Designing a helical minibinder for ribosomal protein bL21

How can a small helical protein grip a surface of strands and loops, where greasy side chains lie among charges, amides and exposed backbone? It has to cover the nonpolar parts without leaving polar groups buried and unpaired. That is the problem posed by bL21, a large ribosomal subunit protein, here from the Terrabacteria group.

The target sequence is: MAYAIIETGGKQLRVEPGRFYDVERLPIEPEGTIDLEQVLLVQTDSQVHVGQPYVSGAVVSGTVMEHRRGPKVIVYKMRPKKKTRRKKGHRQELTRIMINEIRLNGESLGG

The starting 64-residue binder is: DEQEREMEIEALMMLLQMIEKYGRMYAQGEDPEEAMRMYRFYLRAFLLLLEHFMEEAEEEAEQQ

Predicted starting complex, target first:
């Protein structure tokens, strides 16, 4: 079974075909497809490819399932000029994507 | 499977080689901001894979 490490929204994520993942919000409508080209690593049953920084010719394709908001998080910030502590509710905007396929140089490695 | 585990170890080793490369560049003062950036880039990937590898090992132990 193949997997890849991708980078999206400044974060790295280990992904496998046939699974869904929440990433930072993408400007793509539900049921829309996406090709993720920032692929740091691809592993198959017989080979490992590590990018410098990205694996050339590697593409991870996915389908946007939905947009959602993450759990509410209280952000506690220290302000040097003020002694007042202020709690702010924050929910990260997320996009759930189904990973369909990992390809290298046009050839499917899994999906 | 032994082959899949061997490939996971190879991936971890290749990431360690990249971490060592950029750590050495940083210590030598060779483009230190870029060296640190790439060091962190590969270190995060290494930790992701290591965490996954350890979880798989624990699951196999529990099934035994």
């Amino acid at each position: 079974m193949a997997y890849a490490i991708i980078e999206t929204g400044g974060k790295q994520l280990r992904v496998e075909p046939g699974r869904f993942y929440d990433v930072e919000r993408l400007p793509i409508e539900p049921e829309g497809t996406i090709d993720l080209e920032q692929v740091l690593l691809v592993q198959t049953d017989s080979q490992v490819h590590v990018g410098q920084p990205y694996v050339s010719g590697a593409v991870v394709s996915g389908t946007v399932m939905e947009h959602r908001r993450g759990p509410k998080v209280i952000v506690y910030k220290m302000r040097p000029k003020k002694k007042t502590r202020r709690k702010k509710g924050h929910r990260q905007e997320l996009t759930r994507i189904m990973i369909n396929e990992i390809r290298l140089n046009g050839e499917s490695l899994g999906g | 499977d032994e082959q899949e585990r061997e490939m996971e170890i190879e991936a971890l080793m290749m990431l360690l080689q990249m971490i060592e490369k950029y750590g050495r560049m940083y210590a030598q003062g060779e483009d230190p901001e870029e060296a640190m950036r790439m060091y962190r880039f590969y270190l995060r990937a290494f930790l992701l894979l290591l965490e996954h590898f350890m979880e798989e090992a624990e699951e196999e132990a529990e099934q035994q």

All structures and outcomes here are model predictions, untested by experiment. Each round mutates the binder and compares the variant with the parent, the best design so far.

In round 1, A45M changes a helix 2 alanine that rests on target L40 and makes a backbone hydrogen bond to target Q12. Is the variant worth pursuing for binding?

Prediction: No, it binds far worse. The model cannot place it with confidence, perhaps because methionine needs more room than this close approach allows. The parent stays.

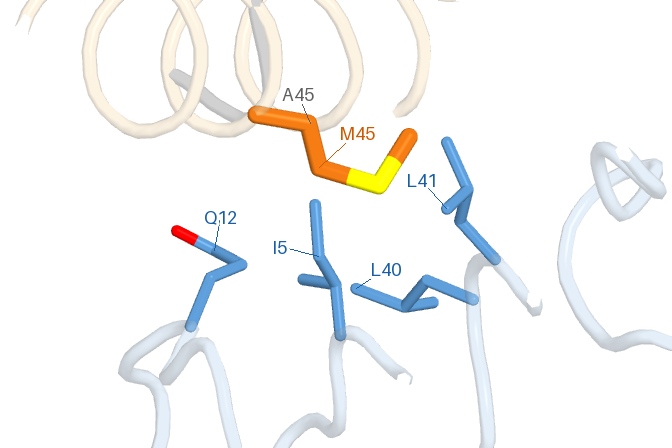
A45M beside target I5, Q12, L40 and L41, with the old side chain gray, the new one orange and target residues blue. These views use one predicted model apiece and draw its polar contacts as dashes; a bond that most other predictions lack is treated as absent in the text.

Round 2 combines E4H, E10L and L49A. In helix 1, E4 grazes target Q43 and E10 lies against target V48; in helix 2, L49 covers target Y3, I5 and R14. Is the set beneficial, detrimental or neutral?

Prediction: Beneficial, and it becomes the parent. H4 hydrogen-bonds to target D45, L10 keeps the V48 contact, A49 scarcely reaches the target, and binder E51 gains a salt bridge to target R14. Removing acids near an aspartate and a valine plausibly helps, though this round cannot divide the credit.

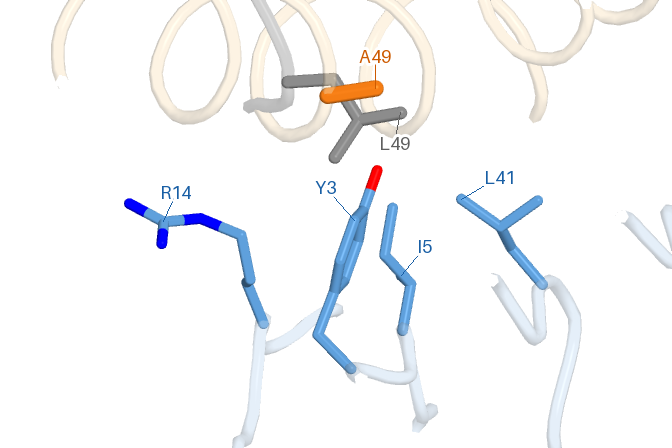
L49A with target Y3, I5, R14 and L41.

Round 3 brings A45I, L48V and E51D to helix 2. A45 meets target Q12 and L40, L48 lies on target I5, Q12 and L13, and E51 pairs with target R14. How does affinity change?

Prediction: It probably falls sharply, so the parent stays. I45 still touches L40, but V48 of the binder reaches only I5, and D51 has no lasting partner. Added bulk at 45 and shorter reach at the other two positions could all contribute.

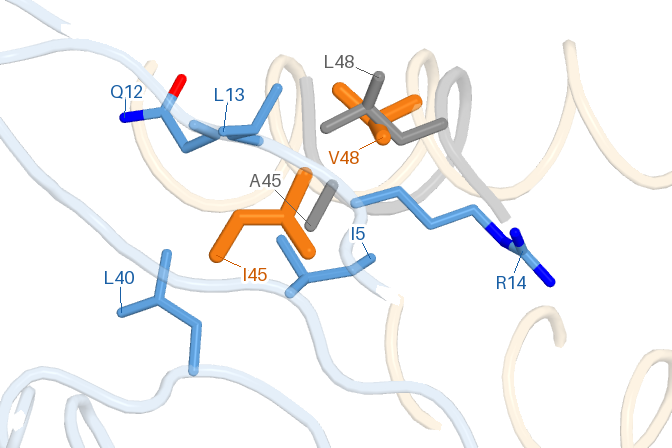
L48V and A45I with target I5, Q12, L13, R14 and L40.

Round 4 tries R44S, at a helix 2 arginine that only brushes target Q12. Does the variant lose or gain affinity?

Prediction: It loses a great deal and is dropped. S44 hydrogen-bonds to Q12, yet binder E51 and E55 both lose their salt bridges to target R14. Arginine may support the helix or its placement, but its own target contact does not explain the loss.

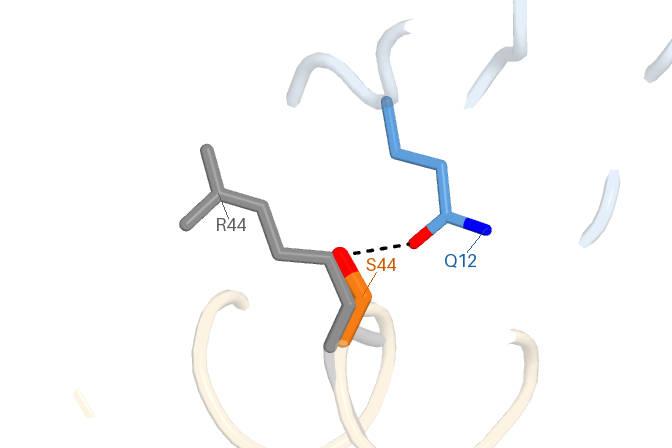
R44S beside target Q12.

Round 5 makes M14L in helix 1, where methionine touches target V48 and V50. Is the variant worse at binding than the parent?

Prediction: No, it is about equivalent, and the parent is kept. L14 touches only V50, which suggests that either nonpolar side chain serves here.

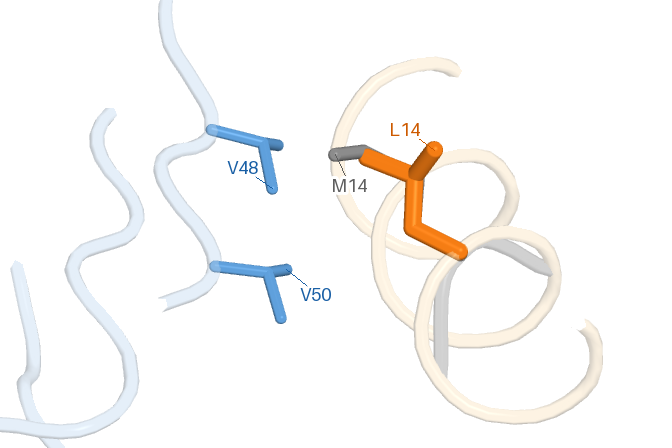
M14L with target V48 and V50.

Round 6 tests A45L, at the alanine against target Q12 and L40. Is this worth pursuing for binding?

Prediction: No, it binds worse. L45 touches target I5 and L40, but the backbone hydrogen bonds from binder positions 41 and 45 to Q12 disappear. Leucine seems to wedge the helix away, and the parent stays.

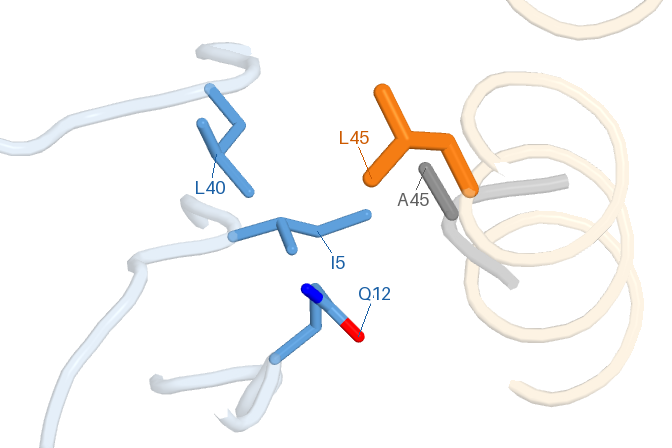
A45L with target I5, Q12 and L40.

Round 7 puts an aromatic ring at the same spot by target Q12 and L40, with A45F. Which label fits: beneficial, detrimental or neutral?

Prediction: Strongly detrimental, so alanine remains. No reliable binding arrangement emerges, consistent with too little space for a rigid ring.

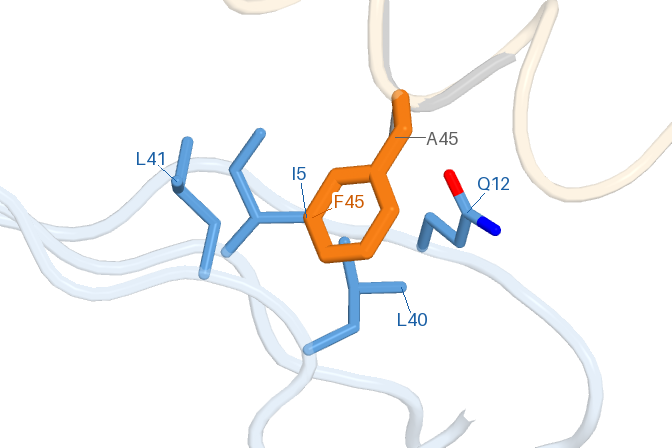
A45F laid onto the earlier design's pose, with target I5, Q12, L40 and L41.

Round 8 combines Q3N, E8R and L48K. In helix 1, Q3 touches target S46 and E8 touches target Q43, while L48 lies on target I5, Q12 and L13. What happens to affinity?

Prediction: It probably drops steeply, and the set is discarded. The complex is too uncertain to read. Lysine on a partly greasy patch near target R14 is a reasonable suspect, but its effect is not isolated.

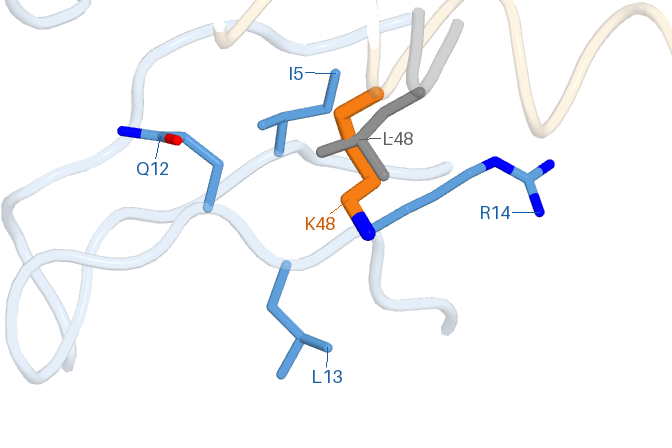
L48K with target I5, Q12, L13 and R14.

Round 9 restores leucine with A49L, where alanine just skims target Y3, I5 and L41. Could you tell me whether affinity is lost or gained?

Prediction: Neither, to any clear degree, so A49 stays. L49 settles on Y3 and I5, while contacts shift along helix 1. The position appears to accept either size, pointing to E4H, E10L or both as the source of the gain in round 2.

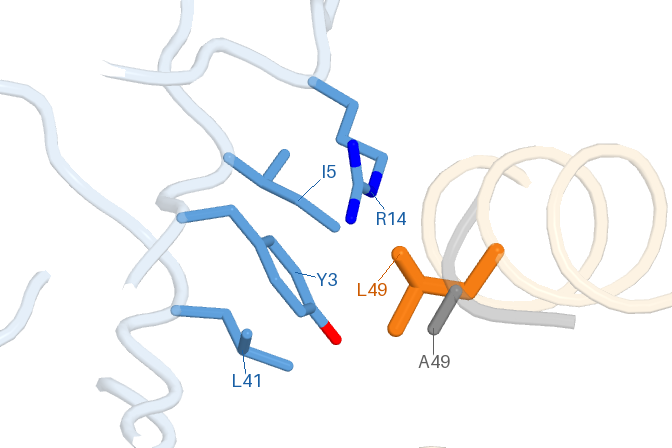
A49L with target Y3, I5, R14 and L41.

Round 10 makes E8S, at the helix 1 glutamate lying against target Q43. Is the variant worse at binding than the parent?

Prediction: No, it is better, and it becomes the parent. S8 hydrogen-bonds to Q43, and binder H4 now does too, although binder H52 loses its hydrogen bond to target R14. A small, uncharged hydroxyl probably suits the glutamine amide and leaves room for histidine.

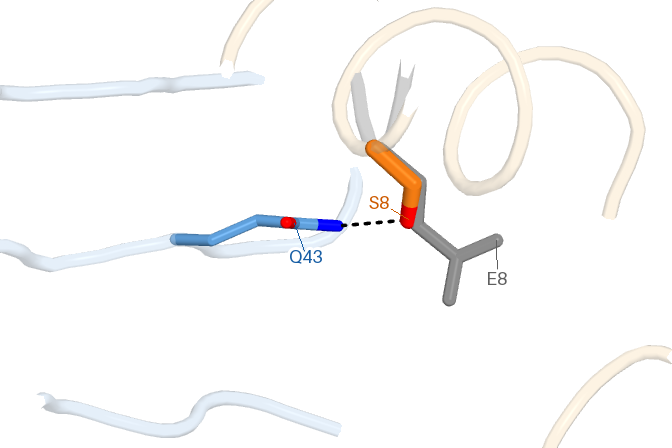
E8S beside target Q43.

Round 11 tries A45L in the new parent, where A45 keeps its backbone hydrogen bond to target Q12. Is it worth pursuing for binding here?

Prediction: No, it binds worse and is dropped. Leucine again reaches target I5 and L40 at the cost of both backbone bonds to Q12, and binder E55 comes near the like charge of target E16. Extra nonpolar contact apparently cannot repay the disturbed fit.

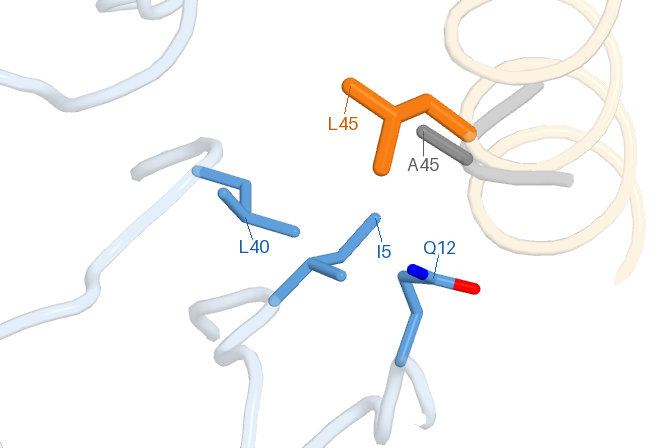
A45L with target I5, Q12 and L40.

Round 12 combines A11E, F41I and E55M. A11 in helix 1 rests on target V48. In helix 2, F41 covers target L40, P53 and Y54 and bonds through its backbone to target Q12, while E55 pairs with target R14. Beneficial, detrimental or neutral?

Prediction: Very detrimental, leaving the parent in place. The model finds no convincing complex. Putting a charge against valine, removing a ring and giving up a salt bridge are all possible causes.

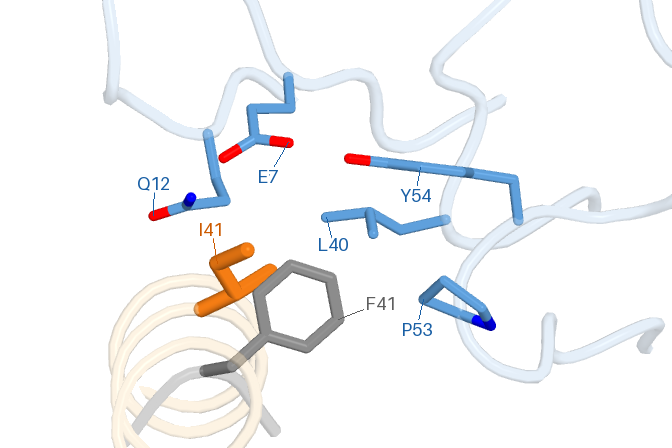
F41I with target E7, Q12, L40, P53 and Y54.

Round 13 makes A11V alone, at the alanine on target V48. How does this change affinity?

Prediction: It probably lowers it, so A11 stays. V11 touches target L41, Q43 and V48, but binder H4 loses a hydrogen bond to Q43 and binder F41 leaves target Y54. The branched side chain may nudge both helices out of position.

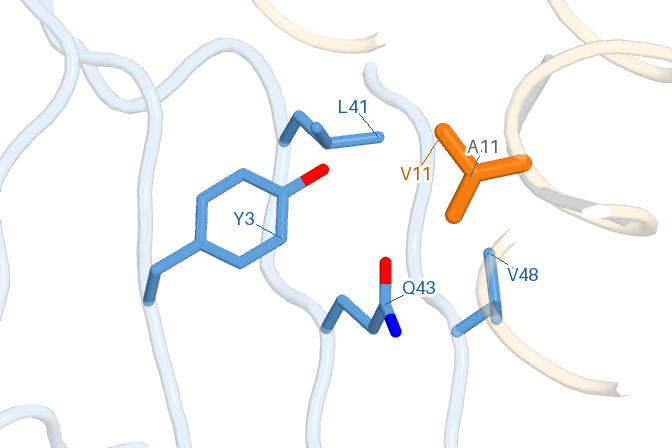
A11V with target Y3, L41, Q43 and V48.

Round 14 tests Y42V, at a helix 2 tyrosine that hydrogen-bonds to the backbone of target G51. Is affinity lost or gained?

Prediction: Much is lost, and the parent is kept. V42 makes no persistent target contact, and binder L10 comes off target V48. Valine presumably lacks both the reach and the hydroxyl needed to engage the loop.

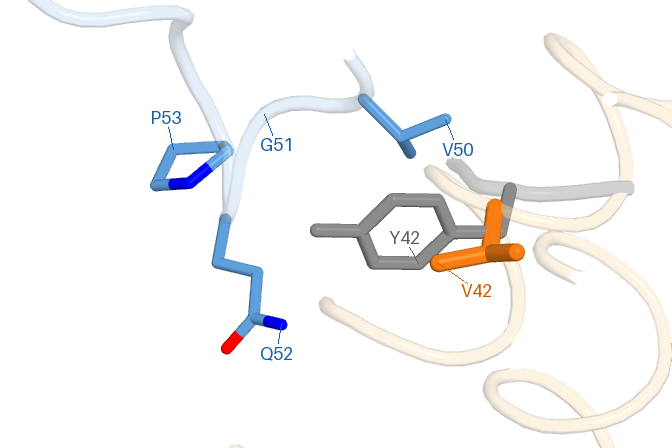
Y42V with target V50, G51, Q52 and P53.

Round 15 joins S8H, Y42I and E55Q, at residues that hydrogen-bond to target Q43, hydrogen-bond to target G51 and pair with target R14, respectively. Does the variant bind worse than the parent?

Prediction: Yes, far worse, and it is set aside. Its placement is uncertain. Isoleucine shares valine's limitations at 42, though the other mutations may also matter.

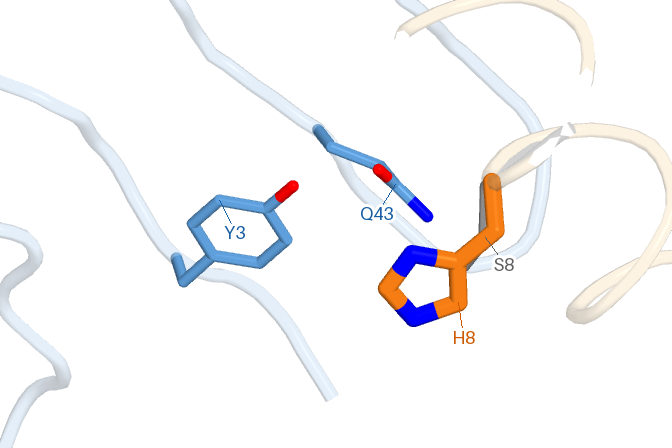
S8H with target Y3 and Q43.

Round 16 combines S8E, F41H and E55R. S8 bonds to target Q43, F41 meets target Q12, L40, P53 and Y54, and E55 pairs with target R14. Is this worth pursuing for binding?

Prediction: No, it binds far worse, so the parent stays. H41 keeps the old contacts and adds a hydrogen bond to the P53 backbone, but E8 hardly touches the target and R55 finds no stable partner. Undoing E8S and reversing a charge near R14 are likely contributors.

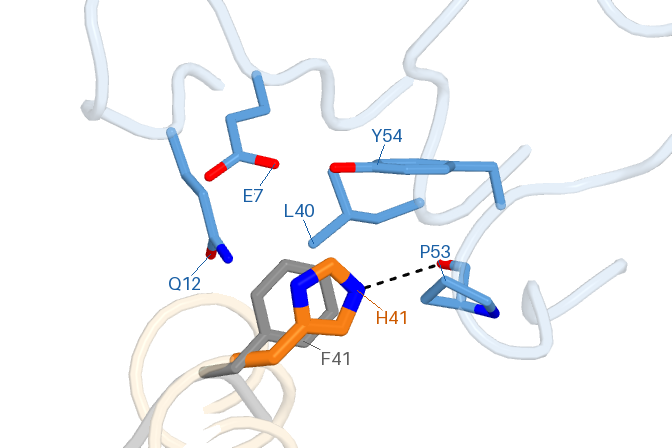
F41H with target E7, Q12, L40, P53 and Y54.

Round 17 brings H4V, A11G and A49E. H4 hydrogen-bonds to target Q43 and D45, A11 rests on target V48, and A49 grazes target Y3 and I5. Which label applies: beneficial, detrimental or neutral?

Prediction: Heavily detrimental, and none is kept. V4 touches D45 without hydrogen bonds, and G11 nearly loses contact. E49 bonds to Y3 but lies against nonpolar target I5 and L41. That misplaced charge, the lost bonds and glycine's poor helix propensity could each hurt.

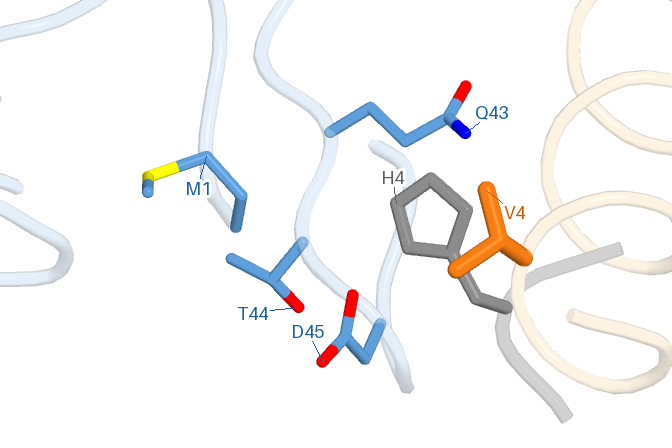
H4V with target M1, Q43, T44 and D45.

Round 18 combines Q3F, S8A and R44L. Q3 touches target D45 and S46, S8 bonds to target Q43, and R44 brushes target Q12. What happens to affinity?

Prediction: It probably falls, and the parent stays. All three new side chains make only glancing contact. Losing the serine hydroxyl may matter, but the mutations cannot be judged separately.

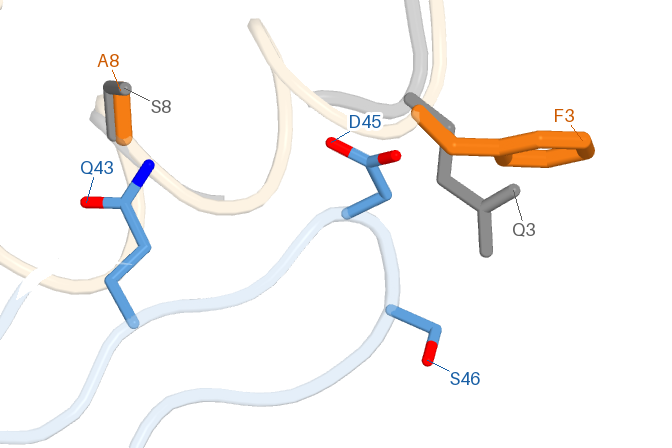
Q3F and S8A with target Q43, D45 and S46.

Round 19 tries H4E, F41T and H52W. H4 bonds to target Q43 and D45, F41 meets target Q12, L40, P53 and Y54, and H52 in helix 2 lies on target Y3 and R14. Does the variant lose or gain affinity?

Prediction: Neither; it is about level, and the parent is kept. E4 sits near the like charge of D45, and T41 touches only Q12 and L40. W52, however, spreads over target M1, Y3, R14 and E16, and binder R37 gains a salt bridge to target E7. Gains and losses may cancel.

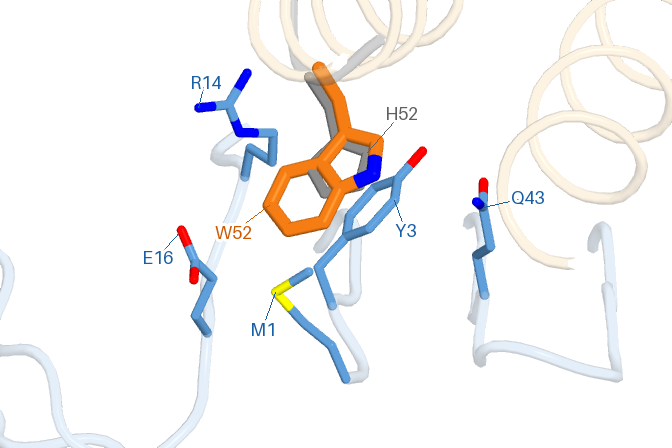
H52W with target M1, Y3, R14, E16 and Q43.

Which design comes out best? It is the round 10 variant, carrying E4H, E8S, E10L and L49A, with a confidently modelled interface and far better predicted binding than the start.

Its sequence is: DEQHREMSILALMMLLQMIEKYGRMYAQGEDPEEAMRMYRFYLRAFLLALEHFMEEAEEEAEQQ

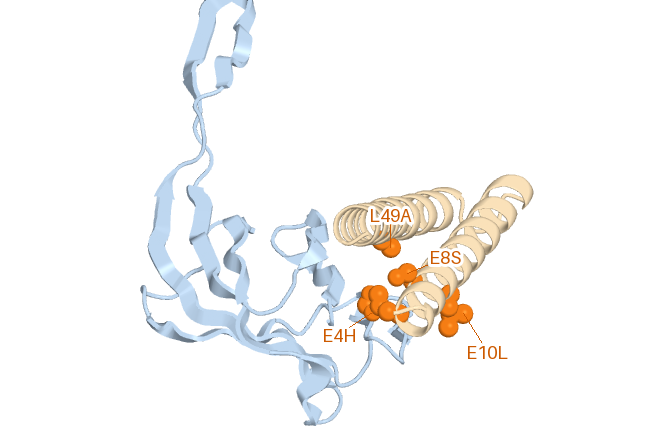
The whole final complex, with the target pale blue, the binder pale orange and side chains that differ from the start as orange spheres.

What does this target want from a binder? Along helix 1, the predictions favor polar partners for target Q43 and D45: serine at 8, where glutamate does worse, and histidine at 4, though that was never tested alone. Binder M7, L10, A11, M14, L15 and M18 form a nonpolar face over the target surface around L41, V48 and V50. Alanine is preferred to valine at 11, while 14 accepts methionine or leucine.

Along helix 2, they favor alanine at 45, close to target Q12, tyrosine at 42 to reach the target G51 backbone, and keeping arginine at 44 despite its faint contact. Leucine at 48 on target I5 and L13, and glutamates at 51 and 55 beside target R14, also look worth keeping, though they changed only in combinations. Binder F41 covers target L40, P53 and Y54 but may be replaceable alongside other mutations, and 49 takes alanine or leucine.

The predictions argue against bulk at 45, short branched side chains at 42 and, more tentatively, charges on the greasy patches. An added contact seems to help only when the rest of the interface stays well seated.